# Reshaping a minibinder against a peptidyl-prolyl cis-trans isomerase

The starting design is a 79-residue minibinder, a long N-terminal loop followed by three helices, set against a peptidyl-prolyl cis-trans isomerase from Thiotrichaceae. All structures and binding outcomes described here are computed, not measured.

Target sequence: MHRTIQNNSQIRWRYRLLLANGELFEANENEQGDTLHLGQDEIHPNLESVLPGLSEGEEVRFLISAEEAFGARDSDAIQTLSLSGFPGNQTPQPDQIISFTLPSGQEVPGHIMAVSADSVTVDFNHPLAGHNIVLEVEILEILE

Starting design: QLNPTPSFFFEDEDPDLIFRILTSYIFASKNPEIRREGRRLIREYHRLRREGREEEAEEVRERIVELGRKAMREWLRNR

The predicted pose of the binder on its target:
């Protein structure tokens, strides 16, 4: 019988975005709830798309795929580089995150995955790429 | 502090790969303003591409790249 969220509704809600390991990535700034106007690009469209049809007082958990969250891992961003390109007295170690300077001057972080006798395998993906997330939602009030 | 120049990126740099990497930094940014602006720009970019407005789409793509570089610098500073 109660109203449900529509594509252009204004609501008051609480939310938590959780990483796959349970770590909190983000929650609403106002503990008593934030106002959200659907259809105004205020949140990610893949997250917004789960809200229509929900009612006041509903608490729901959604699994958001990696592709729809921080992005899928890109195998092309995993590169094998010559160890000779590293400063002579500094040997990279697995699990280090190192800033690489491209010829354009752009710095790009890289995660050292493996080191061999003459090469280094580096992952240039963002550390959160490829992780599903959980969106926990509580609908406090449908304002419009 | 280790700053080697990776030769593979230098000689075979794929601008679409760099674009995808940068968008990951936008979406994972701890700065909600960066995330919100990134979502708006990405939506606009895809809309313009669907409408065949390639010059306008390229302008938006350049703004996404700039925002992504900002997000990446902030990530490096705060990691």
């Amino acid at each position: 019988m109660h109203r449900t969220i529509q594509n252009n509704s204004q609501i008051r809600w609480r939310y938590r975005l959780l990483l796959a390991n349970g770590e909190l990535f983000e929650a609403n700034e106002n503990e008593q709830g934030d106002t959200l106007h659907l259809g105004q690009d205020e949140i990610h469209p893949n997250l917004e798309s789960v809200l229509p049809g929900l009612s006041e007082g509903e608490e729901v958990r959604f699994l958001i795929s990696a592709e729809e969250a921080f992005g899928a891992r890109d195998s092309d961003a995993i590169q094998t580089l010559s160890l000779s390109g590293f400063p002579g007295n500094q040997t990279p170690q697995p699990d280090q995150i190192i800033s690489f300077t491209l010829p354009s001057g752009q710095e790009v972080p890289g995660h050292i995955m493996a080191v061999s006798a003459d090469s280094v395998t580096v992952d240039f993906n963002h550390p959160l790429a490829g992780h599903n997330i959980v969106l926990e939602v509580e609908i406090l009030e449908i304002l419009e | 502090q280790l700053n080697p120049t990776p030769s593979f990126f230098f000689e075979d740099e794929d601008p679409d790969l760099i674009f995808r990497i940068l968008t990951s930094y936008i979406f994972a940014s701890k700065n909600p303003e960066i995330r919100r602006e990134g979502r708006r720009l990405i939506r606009e970019y895809h809309r313009l591409r669907r409408e065949g407005r390639e010059e306008e789409a390229e302008e938006v793509r350049e703004r996404i790249v700039e925002l992504g570089r900002k997000a990446m610098r902030e990530w490096l500073r705060n990691r």

The binder's loop lies across a hydrophobic surface that includes target L81, F100, L102 and F124. Helix 1 runs from target D74 and A77 toward F70 and H126. Helix 2 presents arginines to acidic target residues E26, D41 and E42, while helix 3 covers target I97 and the strand from Q106 to P109.

Each step makes substitutions in the binder and compares the variant with the current lead, initially the starting design.

## Step 1: P6M and L17R

Binder P6, in the loop, rests on target L81, F100 and L102. Binder L17, in helix 1, lies against target D74, D76 and A77.

With both substitutions in place, predicted engagement of the target is far worse than for the current lead, which is kept. No reliable bound structure emerges. Arginine might seem suited to the aspartates, but the site may need leucine's compact shape more than a complementary charge.

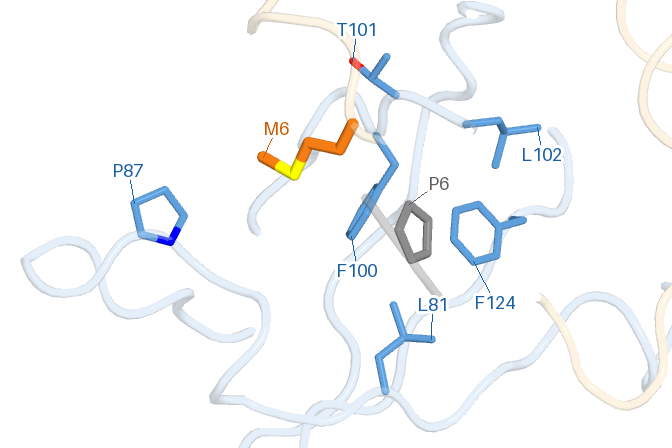
P6M overlaid on the lead's pose near target L81, F100 and L102, with the old side chain gray, the new one orange and target residues blue. Only one of the repeated predictions is pictured each time, with dashes for its possible hydrogen bonds; a bond that most other predictions lack is treated as absent in the text.

## Step 2: L2W and R79F

At opposite ends of the binder, L2 touches target F86, P87, Q90 and I98, and R79 leans on target I97.

In essence, this pair sharply reduces predicted binding, and it is dropped. The variant cannot be placed with confidence, so contacts offer no explanation. Either aromatic ring may fit poorly, despite the hydrophobic neighbors.

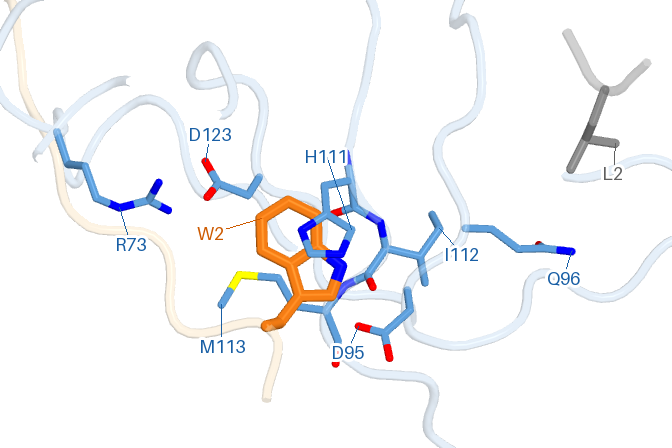
L2W overlaid on the lead's pose, with target residues including Q96, H111 and M113.

## Step 3: P4V, T23I and A28Q

Binder loop residue P4 contacts target F86 and F100. In helix 1, T23 has no lasting partner, and A28 sits against target F70 and H126.

The variant's predicted affinity is lower than that of the current lead, which stays. V4 touches target F86 and P87 and forms backbone hydrogen bonds with target S99 and T101. I23 remains unengaged, and Q28 keeps alanine's partners. However, binder F27 loses target H44, and binder R39 loses target E42 and I43. The larger glutamine may nudge this region away.

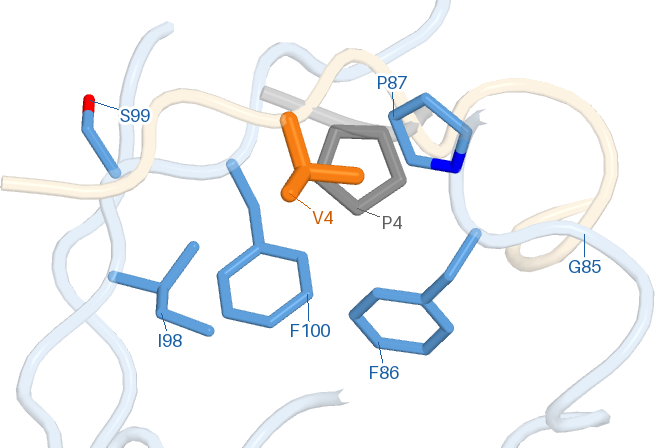
P4V beside target F86, P87, S99 and F100.

## Step 4: F9Y, I21T and S24R

Binder F9, in the loop, lies on target Q79, L102 and F124. In helix 1, I21 grazes target A77 and F124, and S24 hydrogen-bonds to the backbone of target F70.

With these substitutions, the target is expected to be engaged far less well, and the lead is unchanged. There is no dependable pose. Arginine plausibly cannot fit where serine approaches the backbone, though added polarity at the other positions could also contribute.

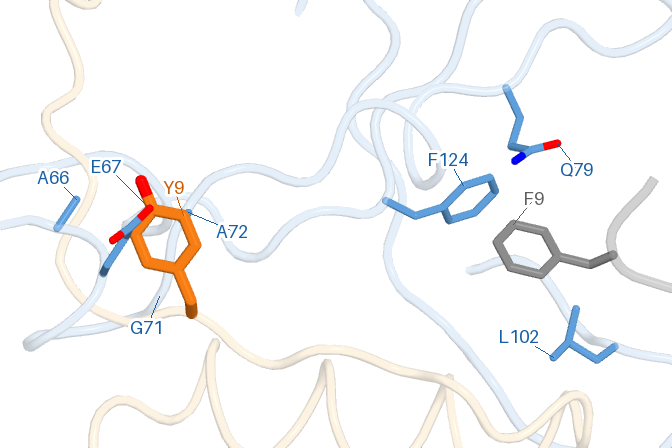
F9Y overlaid on the lead's pose, with target residues including Q79, L102 and F124.

## Step 5: L17V and S29P

Binder L17 contacts target D74, D76 and A77, while S29, just beyond helix 1, brushes target F25.

The effect is a large drop in computed binding, so neither substitution is kept. No convincing complex forms. Valine is shorter than leucine and less favorable in a helix, and proline restricts the backbone, so either could unseat helix 1.

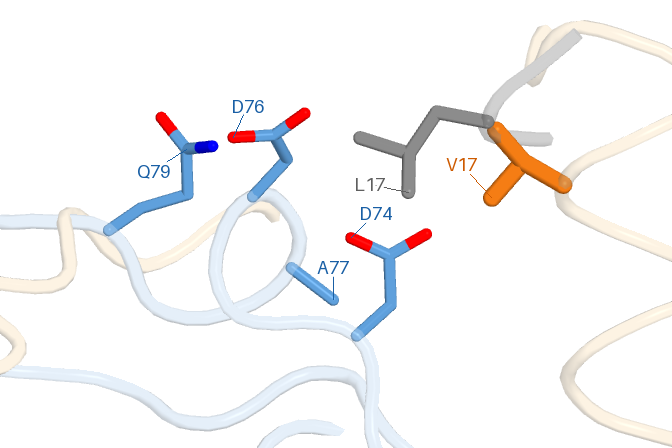
L17V overlaid on the lead's pose beside target D74, D76, A77 and Q79.

## Step 6: T5Y and R35K

Binder loop residue T5 touches target P103, and R35 in helix 2 forms a salt bridge with target E26.

Modelled affinity is lower for this variant, and the current lead stands. Y5 contacts target F86 instead, while K35 preserves the salt bridge. The cost may come from a shifted loop or from lysine's more limited hydrogen bonding.

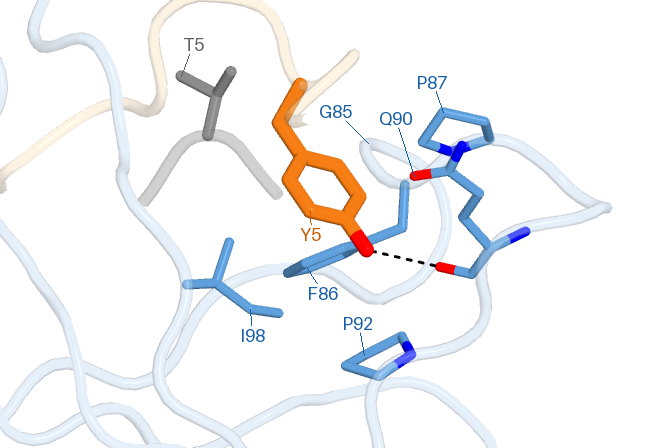
T5Y near target F86, P87 and I98, with the previous binder overlaid on the new pose.

## Step 7: L17A and R79L

Binder L17 covers target D74, D76 and A77, and the terminal R79 meets target I97.

With this pair in place, predicted engagement is far poorer, and the variant is set aside. Its placement is uncertain. Alanine probably leaves a gap under helix 1, but that effect cannot be separated from the loss of arginine.

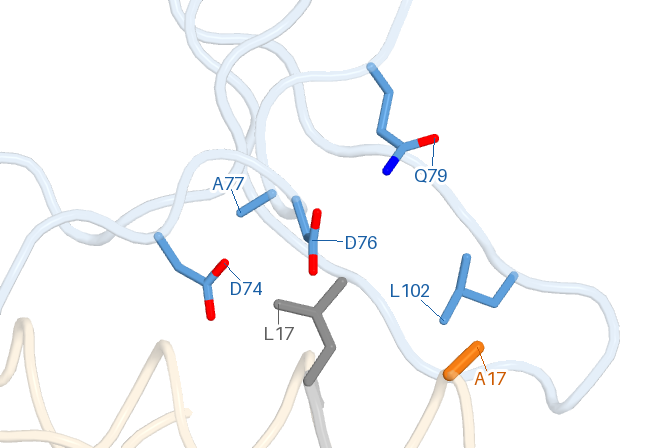
L17A overlaid on the lead's pose near target D74, D76 and A77.

## Step 8: F10Y, R20D and A28Q

Binder loop residue F10 only skims target P103. In helix 1, R20 forms a salt bridge with target D74, and A28 adjoins target F70 and H126.

Together the substitutions greatly weaken predicted binding, and none is retained. No trustworthy pose results. A likely contributor is the new aspartate, which would turn attraction to target D74 into repulsion.

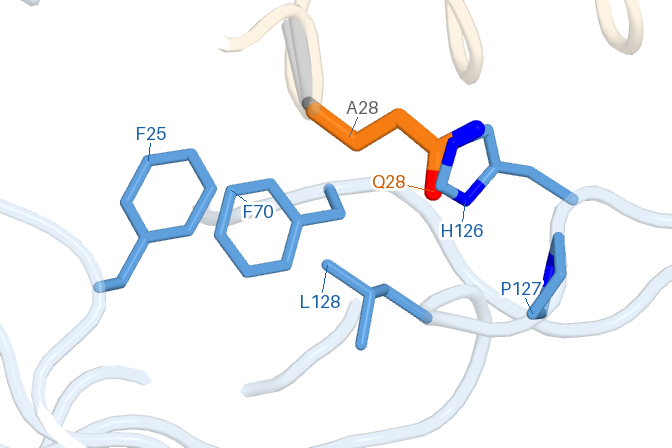
A28Q overlaid on the lead's pose near target F25, F70 and H126.

## Step 9: F8S and I18L

Binder F8, in the loop, touches target L81, whereas I18 in helix 1 makes no consistent contact.

The variant's predicted affinity is higher, and it becomes the current lead. S8 has no stable partner, but L18 reaches target L102. Binder P6 gains target F124, and binder E11 hydrogen-bonds to target S104, although binder D14 approaches the like charge of target D76. Leucine's different branching may improve packing, or removing the ring may let the loop settle better.

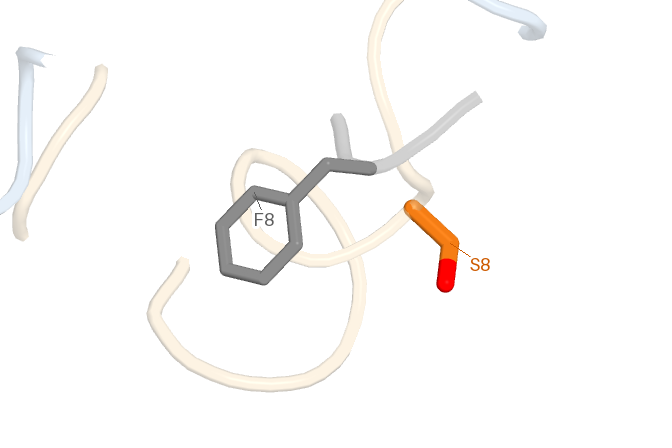
F8S, with the previous binder overlaid on the new pose and no target residue close enough to draw.

## Step 10: L2I and L76T

In the new lead, binder L2 only grazes target G85, F86 and P87. Binder L76, in helix 3, rests on target P109.

With both changes made, the target is predicted to be engaged less well than by the current lead, which remains. I2 just reaches target P87, and T76 retains only a glancing contact with target P109. Short, polar threonine probably covers the proline ring poorly.

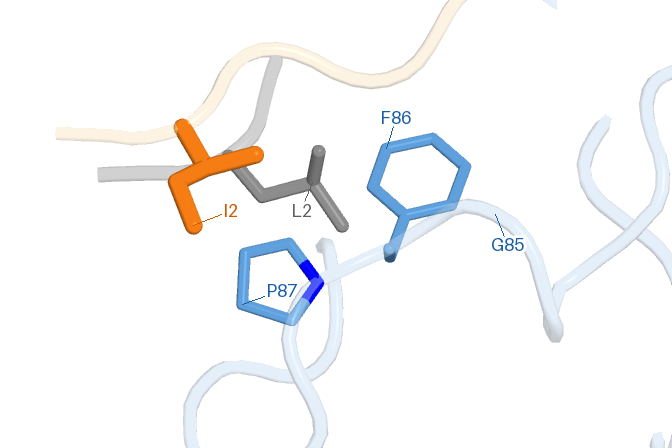
L2I beside target G85, F86 and P87.

## Step 11: F10W, R20H and A28L

Binder F10 now lies on target L102 and F124. R20 pairs with target D74, and A28 sits against target F70 and H126.

These substitutions cut computed binding severely and are discarded. No bound arrangement is well supported. Histidine, shorter and mostly neutral, is unlikely to preserve the salt bridge, and both enlarged side chains may crowd their sites.

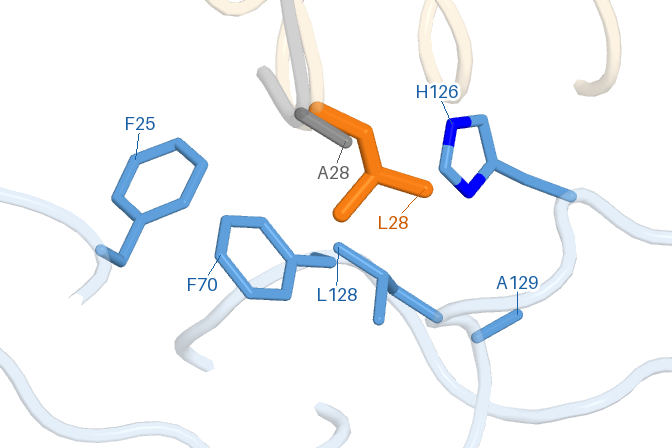
A28L overlaid on the lead's pose near target F70, H126 and L128.

## Step 12: F9P and L76M

In the current lead, binder F9 contacts target D76, and binder L76 contacts target P109.

Expected affinity is higher for this variant, which takes over as the lead. P9 lightly touches target P103, M76 stays on target P109, and binder K30 gains contact with target F25. Proline may steady the loop, or flexible methionine may fit the target ring better, but the contacts do not settle which.

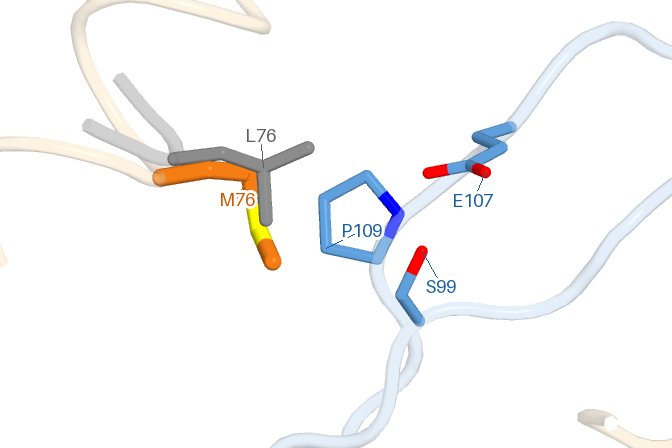
L76M beside target S99, E107 and P109.

## Step 13: R39K and R79E

Binder R39, in helix 2, lies along target I43 and H44. R79 both rests on target I97 and hydrogen-bonds to its backbone.

With these substitutions, modelled engagement is far worse, so the current lead is kept. Neither K39 nor E79 holds a contact. Binder E13 takes over target L102 and S104 from binder E11, and binder R20 adds a salt bridge to target D76. These gains apparently cannot offset the release of both arginine sites.

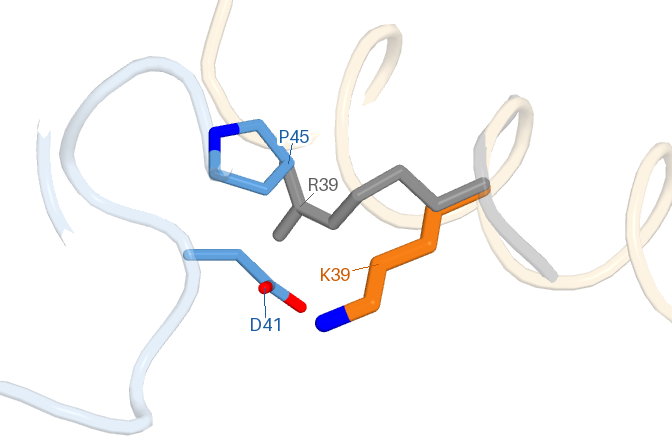
R39K with target D41 and P45, the previous binder overlaid on the new pose.

## Step 14: F10Q and Y25Q

Binder F10 sits on target Q79, L102 and F124, while Y25 in helix 1 covers target P109 and H126.

The result is a steep loss of predicted binding, and the pair is not carried forward. The binder adopts a different pose, with Q10 disengaged and Q25 hydrogen-bonded to target H126. That polar contact seems a poor exchange for buried aromatic surface.

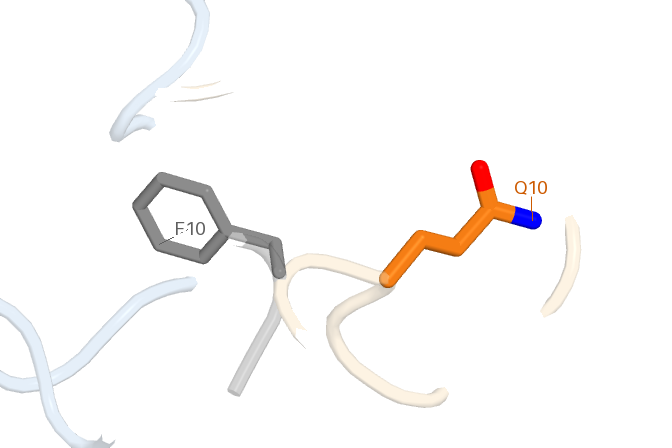
F10Q, with the previous binder overlaid on the new pose and no target residue near enough to show.

## Step 15: P6R, E13F and R39F

Binder P6 contacts target F100, L102 and F124, while E13, later in the loop, has no regular partner. R39 touches target I43 and H44.

Predicted affinity is higher, making this variant the current lead. R6 leaves the interface, and F13 settles on target L102, V108 and F124. F39 spreads along the target from D41 through P45. Binder F10 gains target L81, and binder D12 hydrogen-bonds to target S104 as binder E11 withdraws. Both new rings plausibly bury more surface, with F13 partly replacing the proline, though their contributions are not isolated.

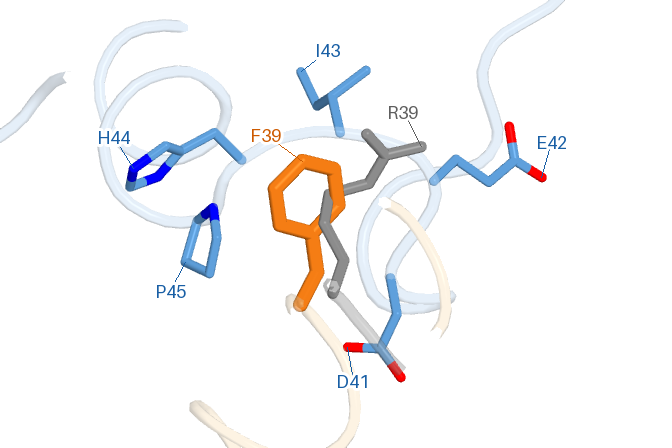
R39F beside target D41, E42, I43, H44 and P45.

## Step 16: F13P and R20V

Binder F13 occupies the patch formed by target L102, V108 and F124, and R20 maintains its salt bridge with target D74.

With this pair in place, the target is predicted to be engaged far more weakly, and the lead stands. P13 retains only target L102, V20 has no steady partner, and binder I21 loses target A77. Reduced hydrophobic coverage and the missing charge pair probably both matter.

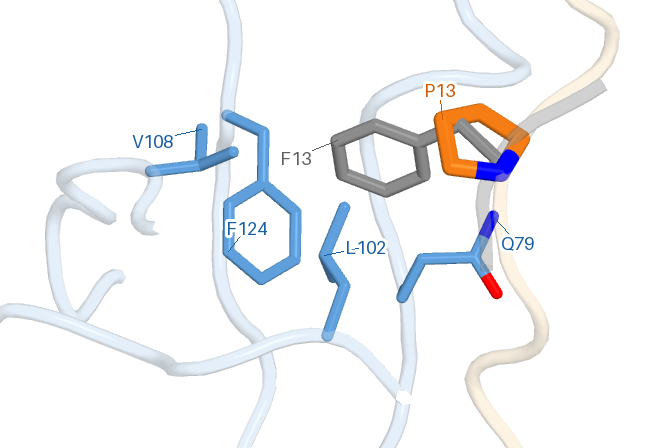
F13P beside target Q79, L102, V108 and F124.

## The resulting design and what the target favors

The best design is the lead from step 15, carrying P6R, F8S, F9P, E13F, I18L, R39F and L76M. Its interface is modelled with confidence, and its predicted binding is far better than that of the starting design.

Final design: QLNPTRSSPFEDFDPDLLFRILTSYIFASKNPEIRREGFRLIREYHRLRREGREEEAEEVRERIVELGRKAMREWMRNR

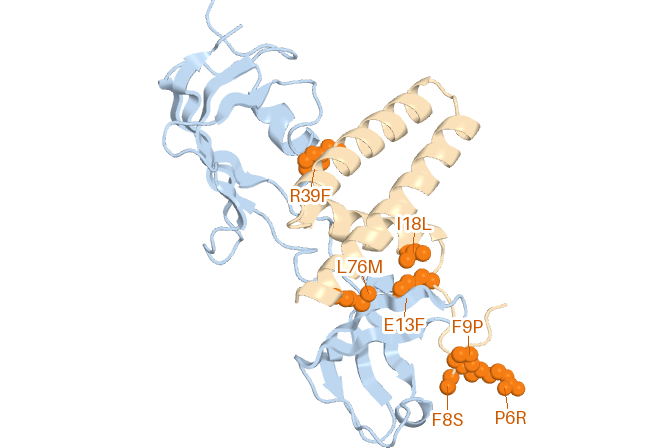
The whole final complex, with the target pale blue, the binder pale orange and side chains that differ from the start as orange spheres.

Because substitutions always come in groups, preferences at individual positions are inferences. The predictions favor phenylalanines at binder positions 10 and 13 to cover target L102 and F124, with a neighboring hydrogen bond to target S104. In helix 1, they favor leucine at 17, arginine at 20 opposite target D74, small side chains at 24 and 28 beside target F70, and an aromatic ring at 25 against target H126.

In helix 2, the preferred arrangement is phenylalanine at 39, flanked by binder R35, R36 and R43 pairing with target E26, E42 and D41, respectively. Toward the C terminus, it is ample nonpolar surface from binder M72, W75 and M76 around target P109, with binder R69 at target Q106 and binder R79 at target I97.

The predictions argue against replacing binder F10, L17, R20 or R79, or enlarging A28, since every variant that does so fares worse. They also discourage trading the side chains that cover target P109 for smaller, polar ones.